Mutations in a nanobody against an XRE-family helix-turn-helix domain

The target was the XRE-family HTH domain of a DNA-binding transcriptional regulator from Coprobacillaceae.

Target sequence: MYNNFNLRIGQYLKNARKKNGLTQEELGKMIGKSKAWYVDIERGKNNLYFSDAKSLCEALNIDINELAKYAGGNDFHPKK

Starting nanobody, numbered sequentially along the chain: QVQLQESGGGLVQAGGSLRLSCAASGRTSSIIRNGWFRQAPGKEREFVAAVTVDTGKTYNADSVKGRFTISRDNAKNTVSLQMNSLKPEDTAVYYCAAIVRPRGSSEYIRYWGQGTQVTVSS

Predicted complex (target, then binder):
């Protein structure tokens, strides 16, 4: 199930993961999840529980508040 | 431009311990993360542990939590894997990995060692 909030979360995490030099499998496994689970998060298919968001942000060394601002705020078209 | 050499593998009885080492040479200042992976016969290579160079934060796969500890010596450019309470299912070739960010690039390169065999007998 897609929504704009989940799609934006997935986009933010994908960019951070690439900056950290991690595969989707590695990042999923690092926080105790499967590759498939993490792939669905990046695709915006599933809601992200707060505990998992915290774990991902810690593993990626990113600010969970900035992730939340990105996911919830948007005065711009997604393709830009 | 980074070379990795593993050592410390061998044969050990279940319940025993081994310490693997990985020496990095070449352009090591660009390494941002080190890791250990393993591959058993007929299985895919799987993540074991990682350490982030800048923060020192470590990560372990669930299957080895509490038993394996990754550490890094920044001065010697070595990374180690202390393996305690070994089980027959830990038998595998263990590979050291380094993630490098080349200067002036947003892309990352992953380097692998040749692997070292760990065999745990029952």
């Amino acid at each position: 199930m897609y929504n704009n909030f989940n799609l934006r979360i997935g986009q933010y995490l994908k960019n951070a993961r690439k900056k950290n030099g991690l595969t989707q499998e590695e990042l999923g496994k690092m926080i105790g999840k499967s590759k498939a689970w993490y792939v669905d998060i990046e695709r915006g298919k599933n809601n992200l529980y707060f505990s998992d968001a915290k774990s991902l942000c810690e593993a990626l060394n990113i600010d969970i508040n900035e992730l939340a601002k990105y996911a919830g705020g948007n005065d711009f078209h997604p393709k830009k | 431009q980074v070379q990795l050499q593993e050592s410390g593998g061998g044969l050990v009885q279940a319940g025993g311990s081994l310490r693997l080492s990985c020496a990095a040479s070449g352009r090591t200042s660009s390494i941002i993360r080190n890791g250990w992976f393993r591959q058993a016969p007929g299985k895919e290579r799987e993540f074991v542990a990682a350490v982030t160079v800048d923060t020192g934060k470590t990560y372990n796969a669930d299957s080895v939590k509490g038993r394996f500890t990754i550490s890094r010596d920044n001065a010697k450019n070595t990374v180690s894997l202390q393996m305690n309470s070994l089980k027959p299912e830990d038998t595998a070739v263990y590979y050291c990995a380094a993630i490098v960010r080349p200067r002036g690039s947003s892309e990352y390169i992953r380097y692998w060692g040749q692997g070292t065999q760990v065999t745990v007998s029952s």

All structures and effects on binding described here were computed, and none was measured.

In the first trial, the R110H substitution in the binder's CDR3 reduced predicted affinity. Arg110 had formed a salt bridge with target Glu26 and a hydrogen bond to the backbone of target Gly21. With histidine, the model found no reliable binding pose. Histidine is shorter and mostly uncharged, so it probably could not serve both partners.

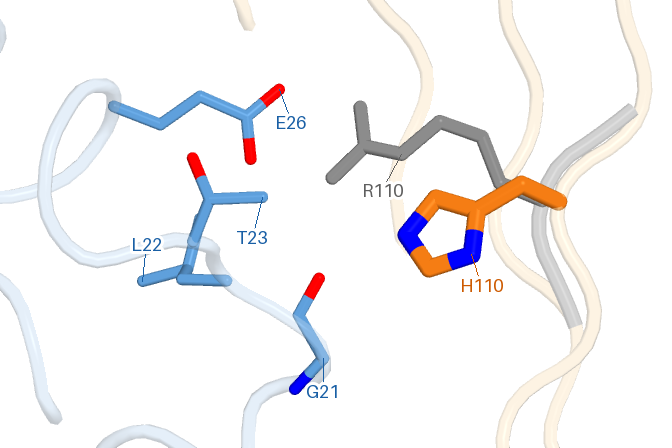
R110H laid onto the parent's pose near target Gly21 and Glu26, with the old side chain in gray, the new one in orange and target residues in blue. Throughout, dashed lines are the polar contacts of just the one model drawn; the text follows the consensus of the predictions, so the two can differ.

R110T, at the same position, impaired predicted binding and left the placement of the nanobody uncertain. Threonine can donate a hydrogen bond, but it likely lacked the reach for the target's Gly21 backbone, and it has no charge to pair with Glu26.

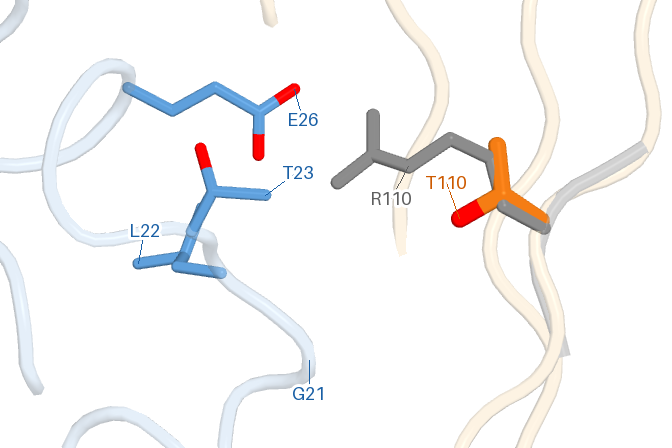
R110T laid onto the parent's pose, with target Gly21, Leu22, Thr23 and Glu26.

The binder bearing R33E, in CDR1, was predicted to stick less well than the parent. Arg33 had hydrogen-bonded to target Asn20 and rested against target Leu22. The glutamate variant could not be docked with confidence. A carboxylate cannot donate hydrogen bonds as arginine does, and it may have been costly to bury beside a leucine.

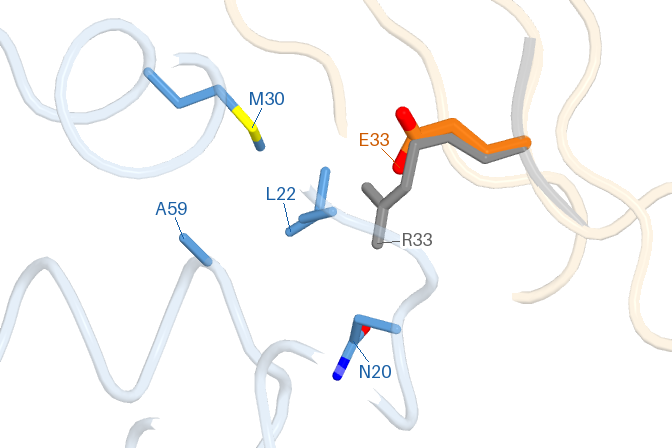
R33E laid onto the parent's pose, with target Asn20, Leu22, Met30 and Ala59.

The R33Q substitution lowered predicted affinity and gave no dependable pose. Glutamine is neutral and could in principle have kept the hydrogen bond to target Asn20. This suggested that negative charge was not the whole problem with glutamate, and that a polar tip alone was not enough here.

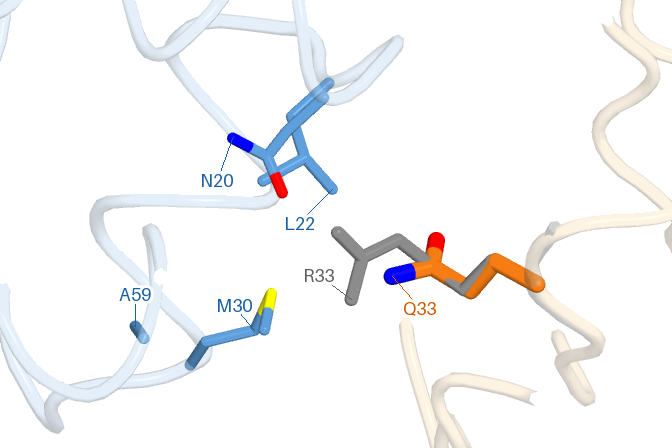
R33Q laid onto the parent's pose, with target Asn20, Leu22, Met30 and Ala59.

R33H was worth a look, because it improved predicted binding. His33 kept the hydrogen bond to target Asn20 and the contact with Leu22, and also packed against Asn20. Elsewhere, binder Ile99 gained contact with target Leu22, while binder Tyr59 lost its hydrogen bond to the backbone of target Glu58. Like arginine, histidine has a broad, flat group that can donate a hydrogen bond, and its more compact form may have fitted better. This variant became the parent.

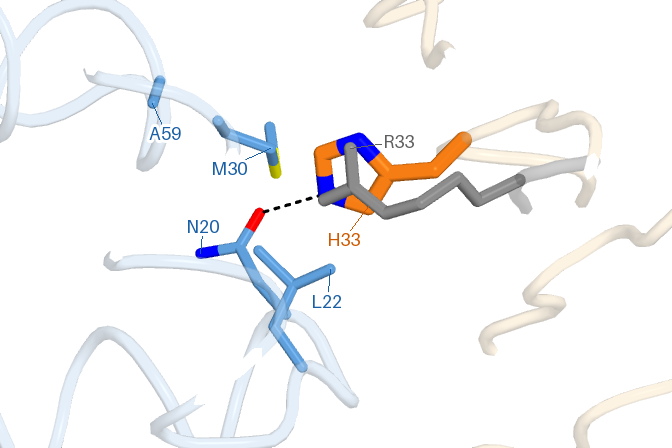
R33H with target Asn20, Leu22, Met30 and Ala59.

The binder bearing R101K, in CDR3, was expected to hold the target less well than the new parent. Arg101 had lain against target Lys19, whereas lysine only grazed it. Binder Ile99 also lost contact with target Leu22, and a new salt bridge between binder Lys57 and target Glu58 did not compensate. Since the positive charge was retained, the loss of arginine's broad end was the likelier cause.

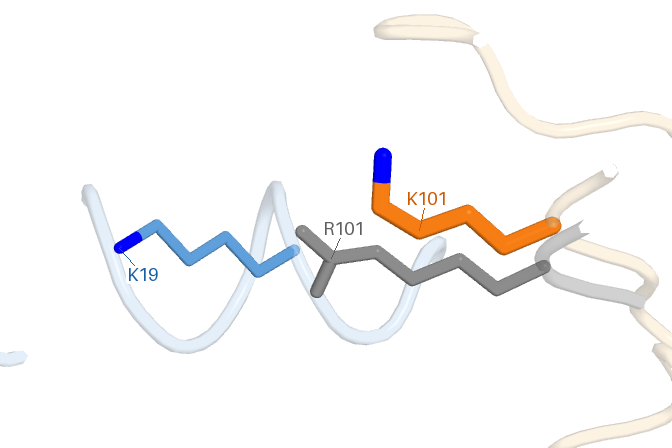
R101K beside target Lys19.

The Y108L substitution, also in CDR3, weakened predicted affinity. Binder Tyr108 had covered target Gly21, in the loop just after a helix, and the leucine variant had no well-defined pose. Glycine leaves the backbone exposed, and a flat ring probably lay against that surface better than a branched side chain could.

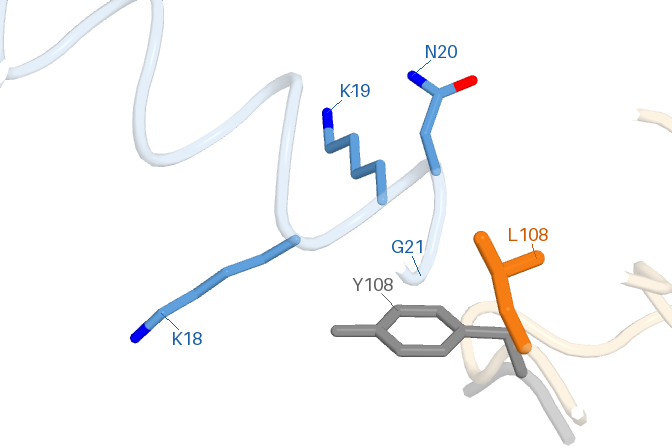
Y108L with target Lys18, Lys19, Asn20 and Gly21.

R101D sharply impaired predicted binding. Where binder Arg101 had packed against target Lys19, aspartate left the model unable to settle on a complex. An acid might seem a natural partner for lysine, but this one was probably too short to replace the packing. It may also have been repelled by the backbone carbonyls at the end of that target helix.

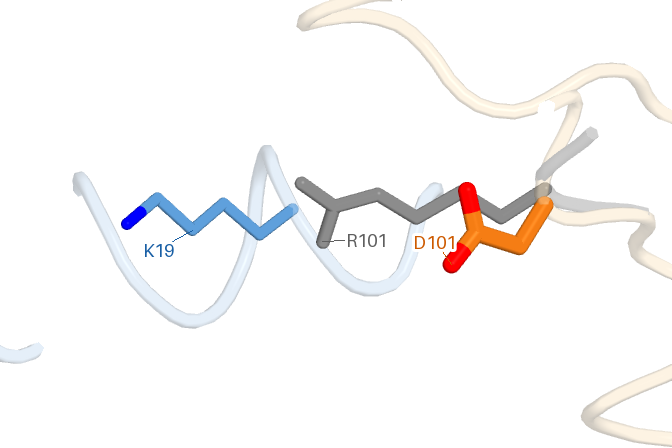
R101D laid onto the parent's pose beside target Lys19.

The binder bearing R110G was predicted to stick far less well than the parent, and its pose was unreliable. Glycine removed the side chain that had linked target Glu26 and the Gly21 backbone, and may have loosened CDR3 as well. With the histidine and threonine results, this pointed to a need for arginine's length and charge.

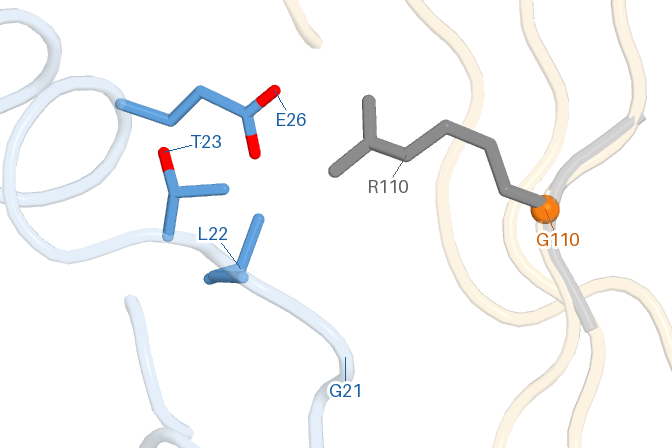
R110G laid onto the parent's pose, with target Gly21, Leu22, Thr23 and Glu26.

The T55D substitution in CDR2 greatly reduced predicted affinity, and no convincing pose emerged. Binder Thr55 had made only slight contact with target Asn61, so its contacts did not explain a loss this large. Repulsion from nearby target Glu58 was one possibility.

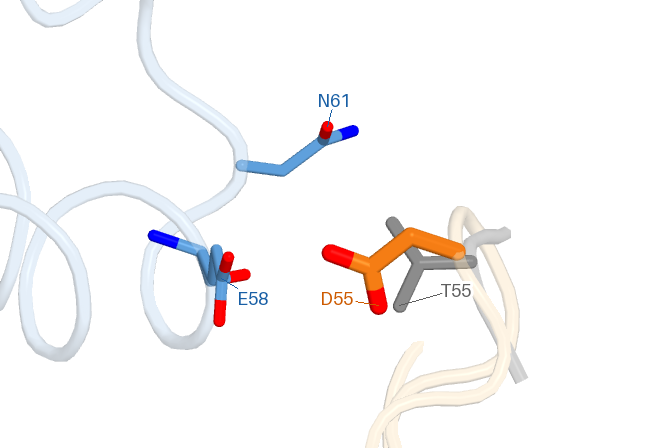
T55D laid onto the parent's pose, with target Glu58 and Asn61.

Y59G, in CDR2, greatly improved predicted binding. Binder Tyr59 had packed against target Met30 and Ala59 and, in this parent, hydrogen-bonded to the Ala59 backbone. Glycine hardly reached Met30, but other CDR2 residues took up the work. Binder Thr52 now packed on target Ala59 and hydrogen-bonded to its backbone, and binder Thr55 bonded to the backbone of target Glu58. The tyrosine, despite its own contacts, had apparently kept the loop from seating against the end of this helix. Y59G was carried forward with R33H.

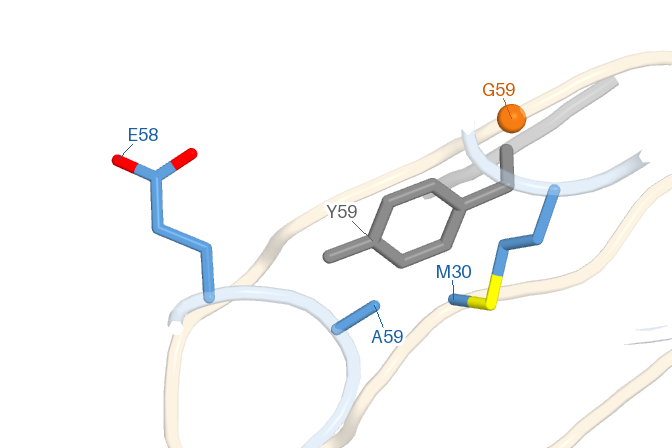
Y59G with target Met30, Glu58 and Ala59.

The binder bearing T55R was expected to bind much more weakly than the updated parent. Binder Thr55 had by now been packing against target Glu58 and Asn61, as well as bonding to the Glu58 backbone. Arginine still touched Glu58 and made a hydrogen bond to Asn61, but the backbone bond was gone, as was the one from binder Thr52 to target Ala59. With both charges having fared badly here, the site seemed to favor a small, neutral side chain.

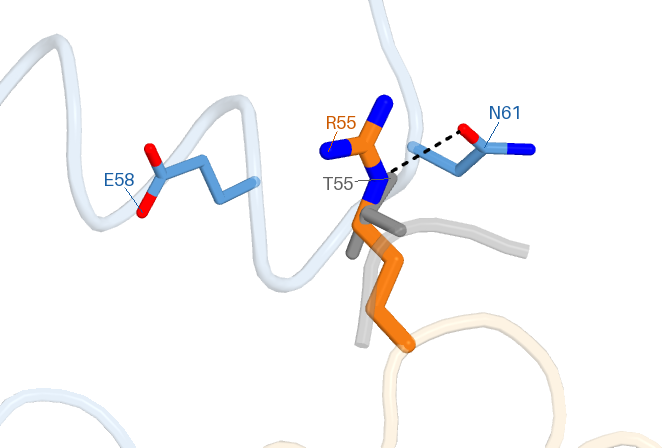
T55R with target Glu58 and Asn61.

The R101W substitution was about neutral for predicted affinity. In this parent, binder Arg101 both packed against target Lys19 and hydrogen-bonded to its backbone. Tryptophan kept the packing without the bond. Set beside lysine and aspartate, this suggested that a large, flat surface mattered more than positive charge. The parent kept its arginine.

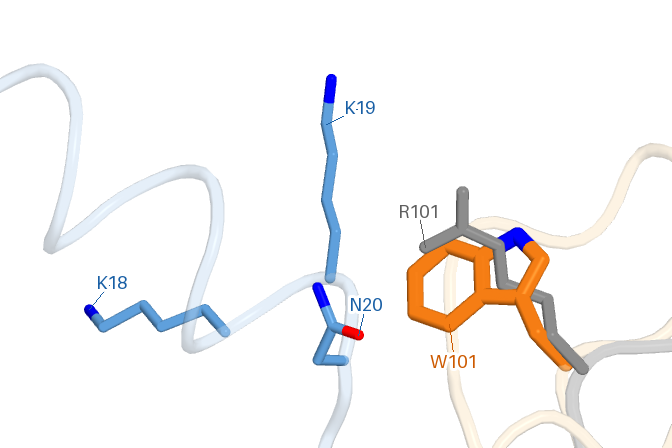
R101W with target Lys18, Lys19 and Asn20.

D54S, in CDR2, left predicted binding about where it was. Binder Asp54 had hydrogen-bonded to target Asn61, and serine did the same. The contact appeared to need a small polar partner, with or without a charge. The mutation was not carried forward.

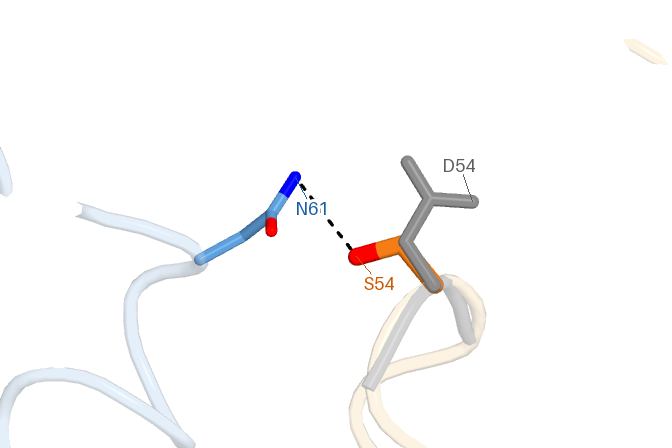
D54S beside target Asn61.

The binder bearing G59A was predicted to stick much less well than the parent. Binder Gly59 had only brushed target Met30, yet adding a methyl group left the complex without a credible pose. Either the closely seated CDR2 had no room for a side chain, or it relied on a backbone shape that glycine adopts more easily. Both readings fitted glycine's advantage over tyrosine as well.

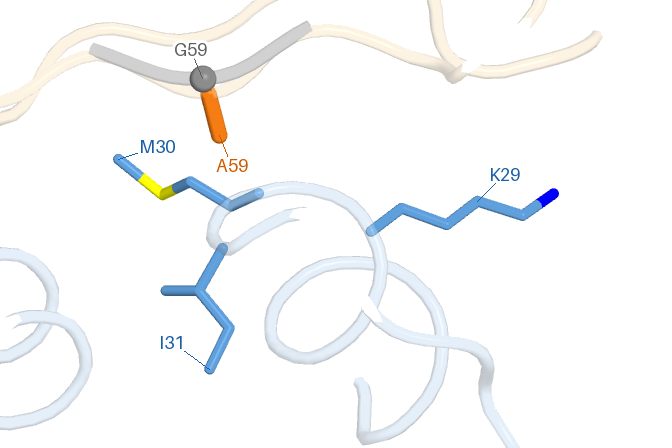
G59A laid onto the parent's pose, with target Lys29, Met30 and Ile31.

The A50L substitution in CDR2 enhanced predicted affinity. Binder Ala50 had touched target Met30, and leucine kept that contact while extending to Glu26, one helical turn away. Binder Asp62 gained a salt bridge with target Lys29, although binder Ile99 lost contact with target Leu22. The larger nonpolar side chain probably filled space against the methionine and the carbon stem of the glutamate. This variant became the parent.

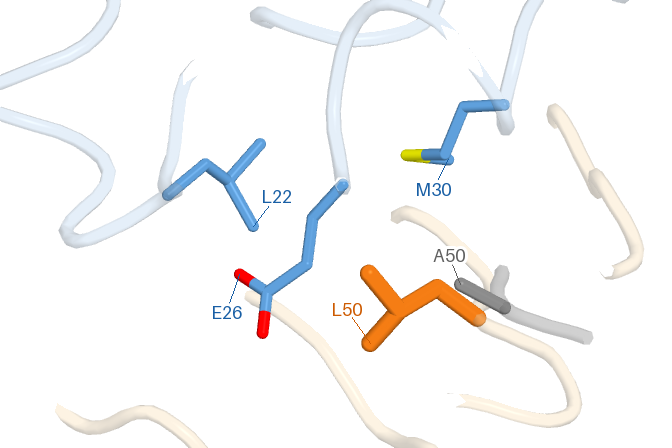
A50L with target Leu22, Glu26 and Met30.

K57L, in CDR2, impaired predicted binding. Binder Lys57 had lain along target Ser55, Glu58 and Ala59, and leucine kept the contacts with Glu58 and Ala59 but not Ser55. The shorter reach was a plausible cause, perhaps together with the loss of a positive charge near Glu58. Lysine was retained.

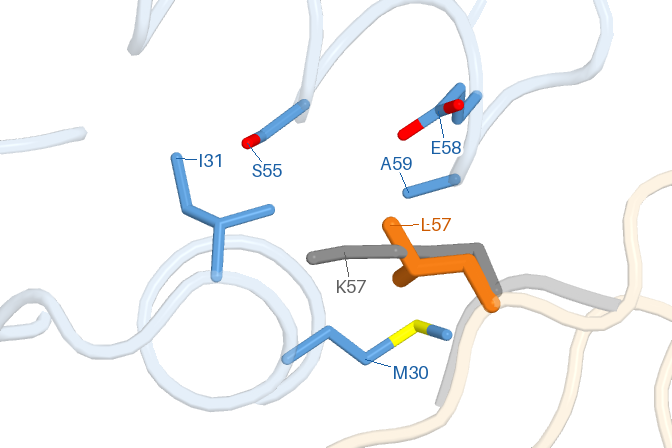
K57L with target Met30, Ile31, Ser55, Glu58 and Ala59.

The best design overall carried R33H, Y59G and A50L. Its predicted binding was far better than that of the starting nanobody, and its interface was modelled with confidence.

Final sequence: QVQLQESGGGLVQAGGSLRLSCAASGRTSSIIHNGWFRQAPGKEREFVALVTVDTGKTGNADSVKGRFTISRDNAKNTVSLQMNSLKPEDTAVYYCAAIVRPRGSSEYIRYWGQGTQVTVSS

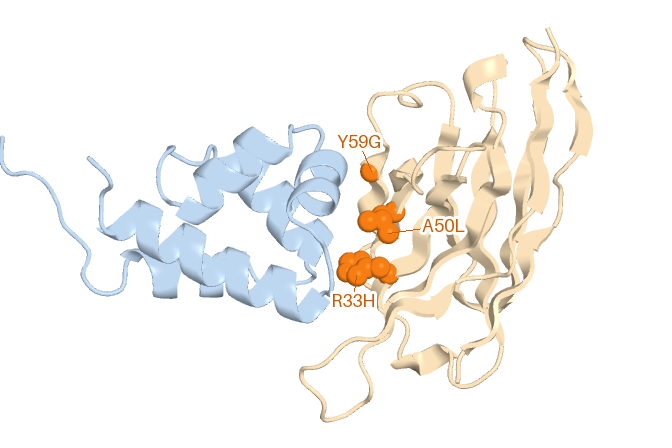
The final complex, with the target in pale blue, the binder in pale orange and the side chains that differ from the start as orange spheres.

Along the target stretch from Lys19 to Leu22, the predictions favored flat side chains and hydrogen-bond donors. Binder position 33 did best with histidine against Asn20 and Leu22, and position 108 preferred tyrosine to leucine over Gly21, which binder Ile99 also touched. Position 101 took arginine or tryptophan against Lys19. Arg110, spanning the target's Gly21 backbone and Glu26, did better than every replacement tried.

On the target helix bearing Glu26, Lys29 and Met30, the predictions favored leucine over alanine at binder position 50. Framework residues Phe37 and Phe47 added packing there, and Asp62 paired with Lys29, though none of these was varied. Around target Glu58, Ala59 and Asn61, they favored a closely seated CDR2. That meant glycine at binder position 59, Thr52 and Thr55 bonding to the target backbone, a small polar residue at 54, and a long lysine at 57.

The predictions argued against glutamate or glutamine at binder position 33, lysine or aspartate at 101, leucine at 57, either charge at 55, and even a methyl group at 59 once CDR2 was seated. Across this surface, they tended to reward close fit and hydrogen bonds to the target's backbone, while placing an opposite charge near a charged target residue was not enough by itself.